# A helical minibinder against a GNAT family acetyltransferase

One aspartate stands out at this site. It sits in an acidic loop of the target, a GNAT family acetyltransferase from Alphaproteobacteria, and the starting binder surrounds it with arginines, a tyrosine and an aspartate of its own. Elsewhere in the site, the target's helices present phenylalanines and methionines among more carboxylates. The binder has 74 residues and three helices. Every structure and outcome here reflects a computed view of the interface, not a laboratory measurement.

Target sequence: MLQIVSTAERPDLVATTARWRWAAFFQDVMSLEEMIAMEAEAANDELLPTVLVLLEDEEPVGMVALCLDDLDGRPDVNPWLAGLYVADAHRGKGYARRLITALESLAARAGIKRLSLYTASAIELYRKAGWSGVESFSKDSDTYWIMQKSL

Starting binder: VKRPSPERLRRYERTVERIVAEAAERSRRRGRPLSDERAERIAVFQMLLQLVKDGFPGAARALVEDFRARLRAR

Computed backbone of the complex, before any changes:
């Protein structure tokens, strides 16, 4: 059974989302315990930020976030879809699309009229989901696109 | 060690200040004022997110080391 829940609804899931972000970006910066504590301290029940988790039979298998200021110096394109992740063992099951759709629905219900994201590698995933590229830039020797969707 | 430019660092600081101010206002509305200690943890975490995301992990590590030292001094 598939469920999508927020970490505000399920604070026990913060340790899992922290582990994923830590493994991806913070291993050389801090301990996992510190990352969990900092993410738990930042957790709240506000719309921004919101972290959604996809559960398959109670197993966390992916996440996505709704946030502000995902790209430095661009307040003009807030808010953002960010942090889309699906665990390797669960790829190819349409789970990224489920997370994208759930975040769009959450944002639309909250009265948000437009979402942005940036990506180098997932352009076709988002294009198939109805997102459009609006601007490119270079980061870390890759070309990234800011993509947007009207809700 | 790669570090953000002073201009970029000032932008991060403004973003951090806004986020902490919003968290403090939310806490006040709920009748649970945000402690200075919690405000500092939120600020540090938000700054760490900016540094790592933009490719400054050495600066992020230095910030973590400084934060650890401040906690021990309490």
């Amino acid at each position: 059974m598939l469920q999508i829940v927020s970490t505000a609804e399920r604070p026990d899931l913060v340790a899992t989302t922290a582990r994923w972000r830590w493994a991806a970006f913070f291993q050389d910066v801090m301990s996992l315990e510190e990352m969990i504590a900092m993410e738990a301290e930042a957790a709240n029940d506000e719309l921004l930020p919101t972290v959604l988790v996809l559960l398959e039979d109670e197993e966390p298998v992916g996440m996505v976030a709704l946030c502000l200021d995902d790209l430095d110096g661009r307040p003009d394109v807030n808010p953002w879809l960010a942090g889309l992740y699906v665990a390797d063992a669960h790829r190819g099951k349409g789970y990224a699309r489920r997370l994208i759709t759930a975040l769009e629905s959450l944002a639309a219900r909250a009265g948000i009229k437009r979402l942005s994201l940036y990506t180098a590698s997932a352009i076709e995933l988002y294009r198939k989901a109805g997102w459009s590229g609006v601007e490119s830039f270079s980061k870390d020797s890759d070309t990234y696109w800011i993509m947007q969707k009207s809700l | 060690v790669k570090r953000p430019s002073p201009e970029r660092l000032r932008r991060y600081e403004r973003t951090v200040e806004r986020i902490v101010a919003e968290a403090a206002e939310r806490s006040r509305r709920r009748g649970r004022p945000l402690s200075d200690e919690r405000a500092e943890r939120i600020a540090v975490f938000q700054m760490l997110l900016q540094l790592v995301k933009d490719g400054f992990p050495g600066a992020a590590r230095a910030l973590v080391e400084d934060f650890r030292a401040r906690l021990r001094a309490r």

## Helices 2 and 3

The first candidate carries Q50L, in binder helix 2, and its predicted affinity stands far below that of the starting design. Neither the glutamine nor the leucine holds a steady contact with the target. Binder Phe45, Ala60 and Phe67 lose their packing against target Ala42, Val29 and Met38 respectively, but nothing at position 50 itself explains so large a drop.

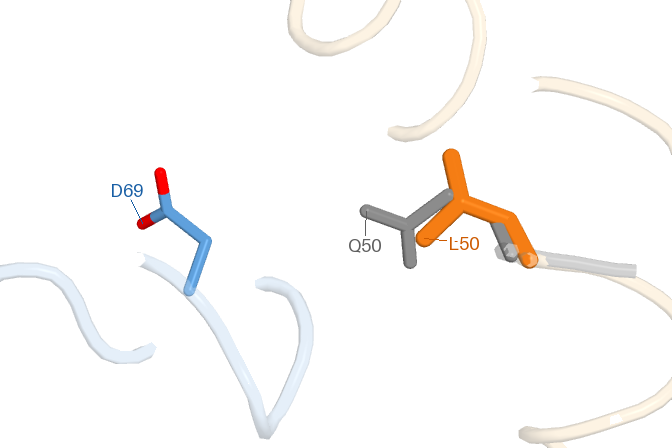
Q50L beside target Asp69, with the old side chain in gray, the new one in orange and the target in blue. Throughout, dashed lines are the polar contacts of just the one model drawn; the description keeps to bonds found in a majority of the models.

With M47V/R68K, the modelled association with the target seems to improve, and this becomes the running best. Binder position 47, in helix 2, has no steady partner on the target before or after. In helix 3, Lys68 keeps the salt bridge that arginine makes with target Glu34. The gains appear along binder helix 1, where Arg11 meets target Gly73, Thr15 hydrogen-bonds to target Asp69 and Ile19 rests against target Leu68. The helices may settle a little differently, but neither edit can be credited alone.

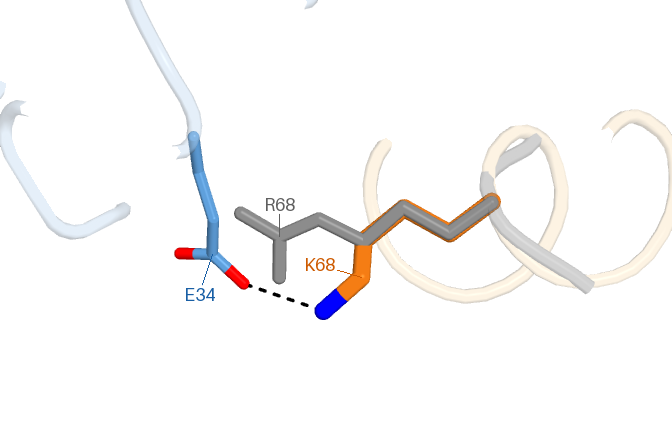
R68K beside target Glu34, with the old binder superimposed on the new pose.

The predicted effect of Q50L on this new background is that binding gets weaker. Here binder Gln50 hydrogen-bonds to the backbone of target Asp69 and lies against Asp72, the aspartate the binder surrounds. Leucine still touches Asp72 but has no amide to make the hydrogen bond, so it seems to give up a polar contact without finding a new partner.

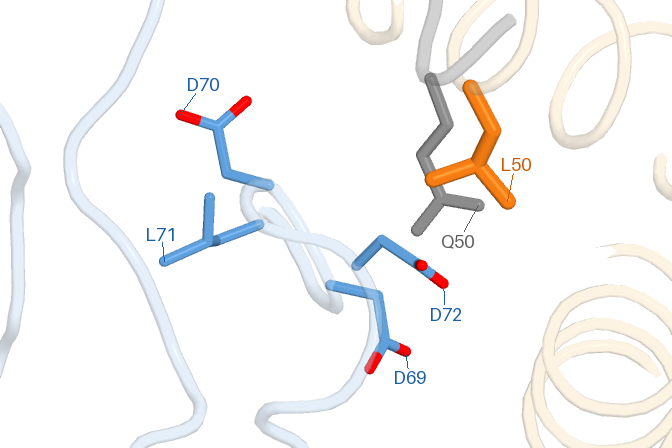
Q50L with target Asp69, Asp70, Leu71 and Asp72.

Predicted affinity after R41M, early in helix 2, stands below that of the running best. Binder Arg41 lies along target Glu41, pairing with its carboxylate and hydrogen-bonding to its backbone. Methionine packs against target Glu41 and Ala42 but can make neither polar interaction, which suggests that the charged end of the arginine matters here.

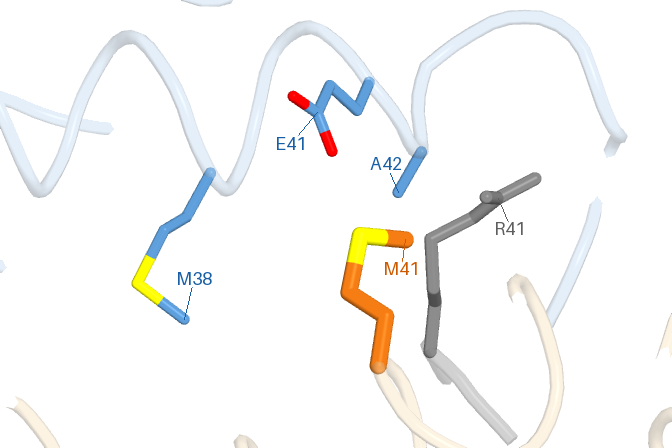
R41M with target Met38, Glu41 and Ala42.

## The acidic loop and the hydrophobic patch

With R11Y, in helix 1, the modelled association seems to deteriorate sharply. Binder Arg11 touches target Asp72 and Gly73 and forms a salt bridge with the aspartate. Tyrosine touches both and adds a hydrogen bond to the Gly73 backbone, but the salt bridge goes, and neighbouring binder Tyr12 comes off Asp72. Lost charge may contribute, as may the difficulty of fitting a rigid ring against this loop.

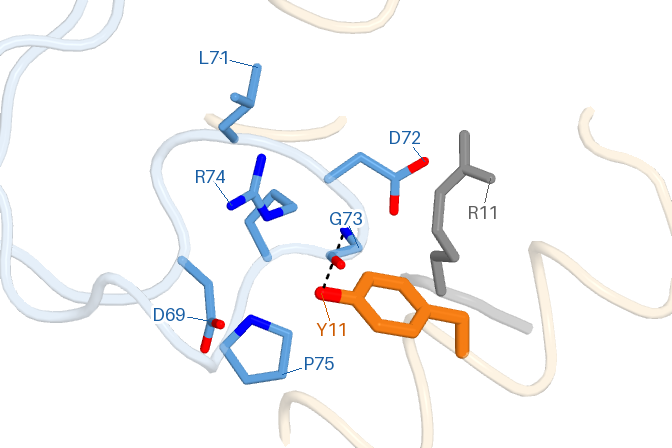
R11Y with target Asp69 and the stretch from Leu71 to Pro75.

F45N/K53Y, both in helix 2, is predicted to weaken binding. Binder Phe45 sits among target Arg21, Met35, Glu39 and Ala42, whereas the small, polar asparagine reaches only Met38. Binder Tyr53 keeps the backbone hydrogen bond to target Lys139 and touches Phe26 as well as Phe25, but gives up the lysine's salt bridge to target Asp70. The binder also shifts on the target. Either the lost ring or the lost charge could be responsible.

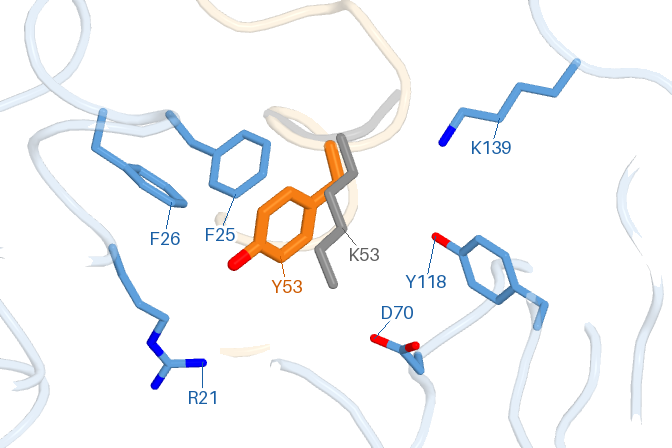
K53Y with target Arg21, Phe25, Phe26, Asp70, Tyr118 and Lys139.

Computed affinity after R11E/F67M stands about level with that of the running best, and the edits are not kept. Binder Glu11 leaves target Asp72 and touches only Gly73. In helix 3, Met67 just grazes target Met38, against which the phenylalanine packs. Meanwhile binder Leu48 picks up target Met38 and binder Arg61 picks up target Asp28, perhaps in compensation. Since a charge reversal at position 11 is tolerated in this pair, the missing salt bridge alone is unlikely to explain the tyrosine result.

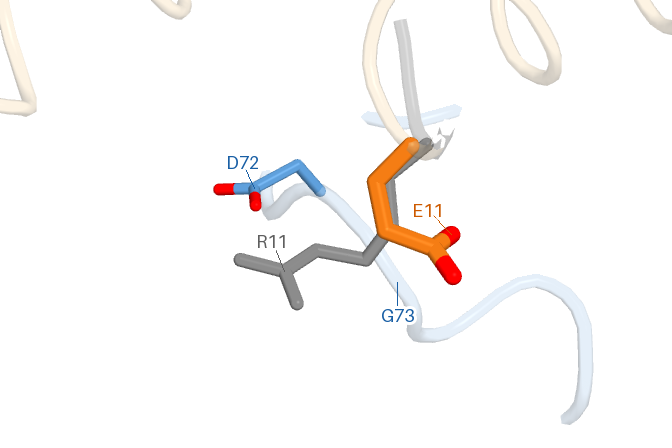
R11E with target Asp72 and Gly73.

With Q46R/F67Y, the predicted association seems to deteriorate. Binder Gln46, in the middle of helix 2, hydrogen-bonds to the backbone of target Asp69, and arginine keeps that bond while adding some packing. Binder Tyr67, however, has no steady hold on the target. The whole pose moves, bringing new salt bridges to target Asp45 and breaking the one from binder Arg8 to target Asp72. This candidate cannot separate the two edits, but it shows that new salt bridges need not add up to a better interface.

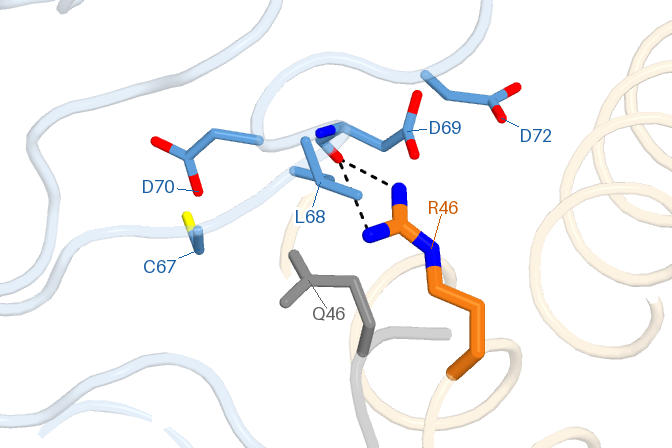
Q46R with target Cys67, Leu68, Asp69, Asp70 and Asp72.

Q50M is expected to weaken binding. The methionine loses both the glutamine's hydrogen bond to the target Asp69 backbone and its contact with Asp72, and settles on nothing else. As with leucine on this background, the cost plausibly comes from removing a polar contact with no local replacement.

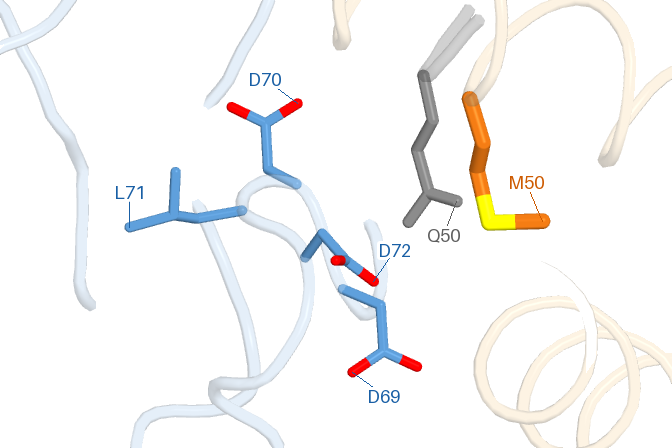
Q50M with target Asp69, Asp70, Leu71 and Asp72.

Expected affinity after Q46L falls below that of the running best. The hydrogen bond to the target Asp69 backbone disappears, and the leucine only brushes target Leu48, Pro49 and Leu71. The binder changes position, and its Thr15 leaves Asp69 too. Gln46 may therefore help to hold the binder in register with the loop.

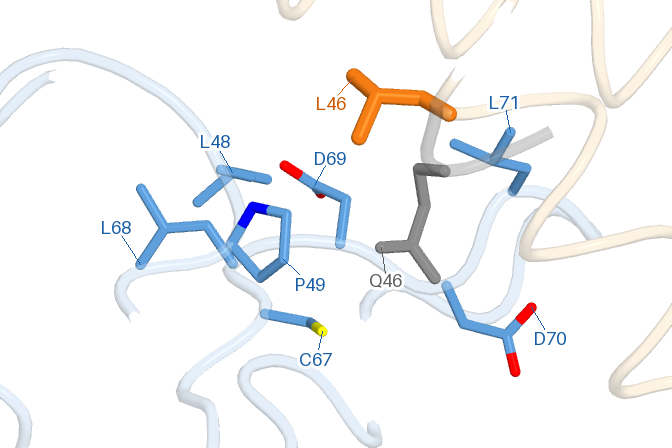
Q46L with target Leu48, Pro49 and the stretch from Cys67 to Leu71.

## The rim at target Asp28 and Val29

With P57K, at the start of helix 3, the modelled association seems to improve, and the edit joins M47V/R68K in the running best. The proline hardly reaches target Val29. Lysine lies against both Asp28 and Val29 and forms a salt bridge with the aspartate. That chemistry seems well suited to this rim, offering a hydrocarbon stem for the valine and a positive tip for the carboxylate. Binder Ala60 and Arg61 give up their packing on Val29, while binder Val52 gains it.

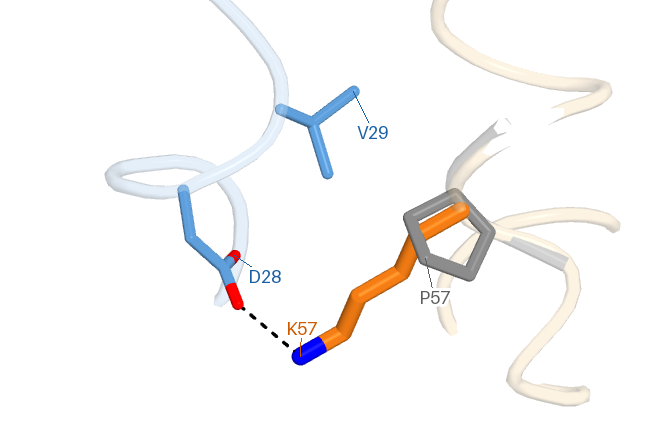
P57K with target Asp28 and Val29.

## Across the three binder helices

The predicted effect of Q46N is that binding gets much weaker. Asparagine has the same amide on a side chain one carbon shorter, and it bonds to the backbone of target Leu68 instead of Asp69. Binder helix 1 also loosens, as Thr15, Ile19 and Glu22 lose contacts with target Asp69, Leu68 and Leu48 respectively. Reach appears to matter at position 46 along with polarity.

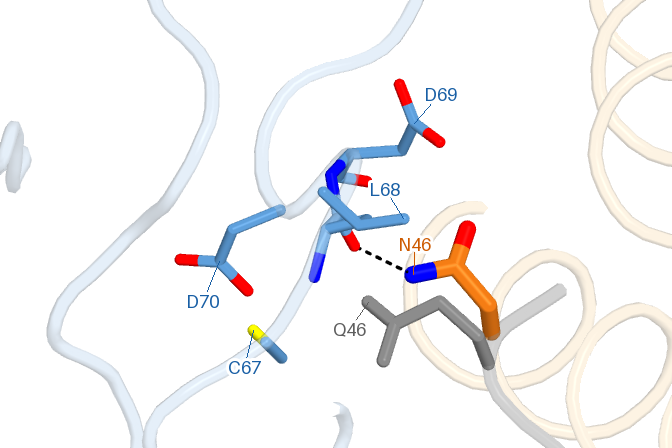
Q46N with target Cys67, Leu68, Asp69 and Asp70.

Predicted affinity after V16L, in helix 1, stands below that of the running best. Neither side chain has a steady target contact, so there is no direct explanation. The larger leucine may disturb how the helix sits, since binder Thr15 loses its hydrogen bond to target Asp69, and binder Glu22 and Arg26 come away from target Leu48 and Leu47.

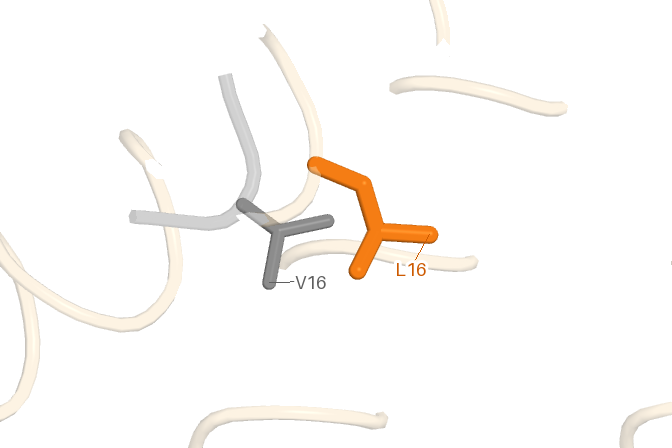
V16L, with no target residue near enough to be drawn.

With F67Y alone, the computed association seems to deteriorate. In the running best, binder Phe67 lies across target Ala37, Met38 and Glu41, and tyrosine retains only Met38. Binder Phe45 and Leu48 also lose contact with target Met38 and Met30 respectively. The added hydroxyl is probably awkward to accommodate against this helix, consistent with the disengaged tyrosine in Q46R/F67Y.

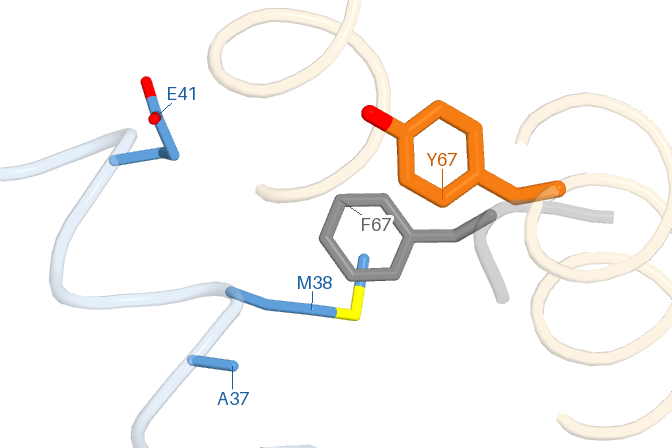
F67Y with target Ala37, Met38 and Glu41.

Q50L, now on the background carrying Lys57, is predicted to strengthen binding, and the edit is carried forward. The glutamine's contacts with target Asp69 and Asp72 go, but this time the leucine packs against target Leu71, a hydrophobic residue within the acidic loop. Binder Lys53 also gains a hydrogen bond to the backbone of target Asp70, and nothing is lost elsewhere.

The same edit fares worse on both earlier backgrounds, the more recent of which differs only in having Pro57. A reasonable inference is that a hydrophobic residue at position 50 pays only when it can settle on Leu71, which neither the earlier leucines nor the methionine do. The contacts do not show how Lys57 would enable that.

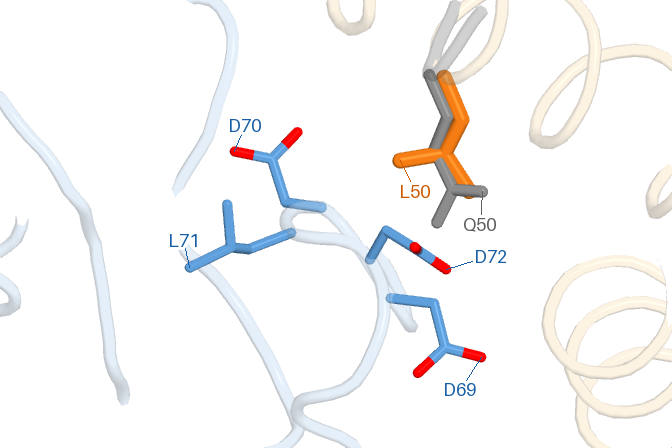
Q50L beside the target loop from Asp69 to Asp72, including Leu71.

Predicted affinity after Q46N/K68N stands far below that of the running best. Binder Asn46 loses the bond to the target Asp69 backbone and finds no steady substitute. Binder Asn68 hydrogen-bonds to target Glu34, but without the lysine's salt bridge or packing. Q46N alone causes a large drop on the preceding background and may account for much of this one, leaving the share of K68N uncertain.

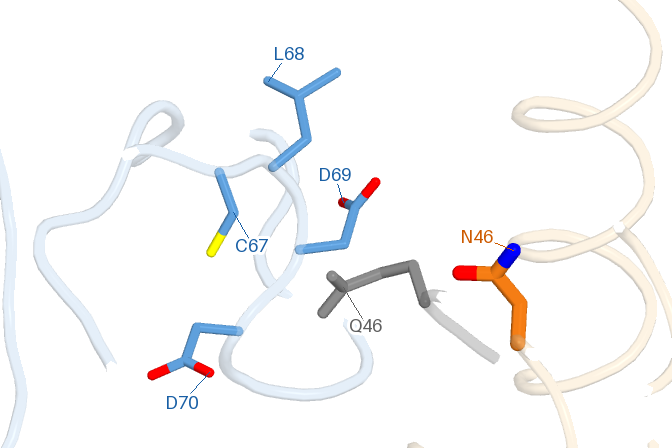
Q46N beside target Cys67, Leu68, Asp69 and Asp70.

## The whole interface

The best design overall carries M47V/Q50L/P57K/R68K. It is predicted to bind far better than the starting design, and its interface is modelled with confidence.

Final sequence: VKRPSPERLRRYERTVERIVAEAAERSRRRGRPLSDERAERIAVFQVLLLLVKDGFKGAARALVEDFKARLRAR

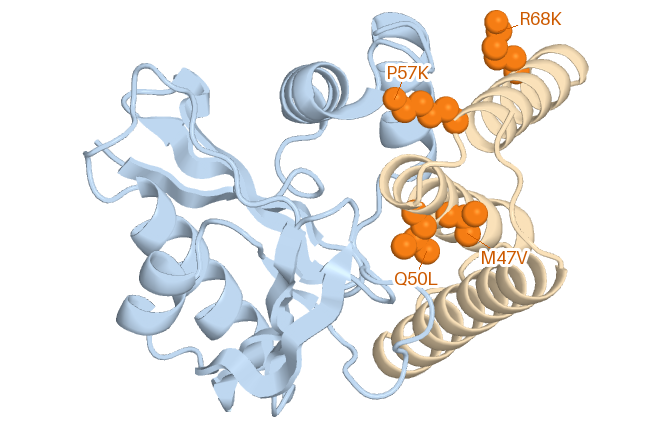
The final complex, with the target in pale blue, the binder in pale orange and the side chains that differ from the start as orange spheres.

The predictions favor a hydrophobic centre built on binder helix 2. Phe45, Leu48, Leu49 and Val52 together cover target Phe25, Phe26, Met30, Met35 and Met38, with Val64 and Phe67 joining from helix 3. At the acidic loop, they favor glutamine at binder position 46, long enough to reach the target Asp69 backbone. Leucine is favored at position 50 only where it meets target Leu71, so that choice needs rechecking whenever the background changes.

Around this centre, the predictions favor long, positive side chains facing the target's carboxylates. The clearest cases are binder Arg41 at target Glu41 and binder Lys57 at target Asp28. The final model also pairs binder Arg8 and Arg11 with target Asp72, binder Lys53 with target Asp70, and binder Lys68 with target Glu34, although the charge at position 11 may be dispensable.

On the binder, the predictions argue against asparagine or leucine at 46, tyrosine at 11 or 67, methionine at 41 or 50, leucine at 16, and the F45N/K53Y pair. In general, they favor keeping a polar contact unless the hydrophobic replacement finds a snug partner and leaves the rest of the interface in place.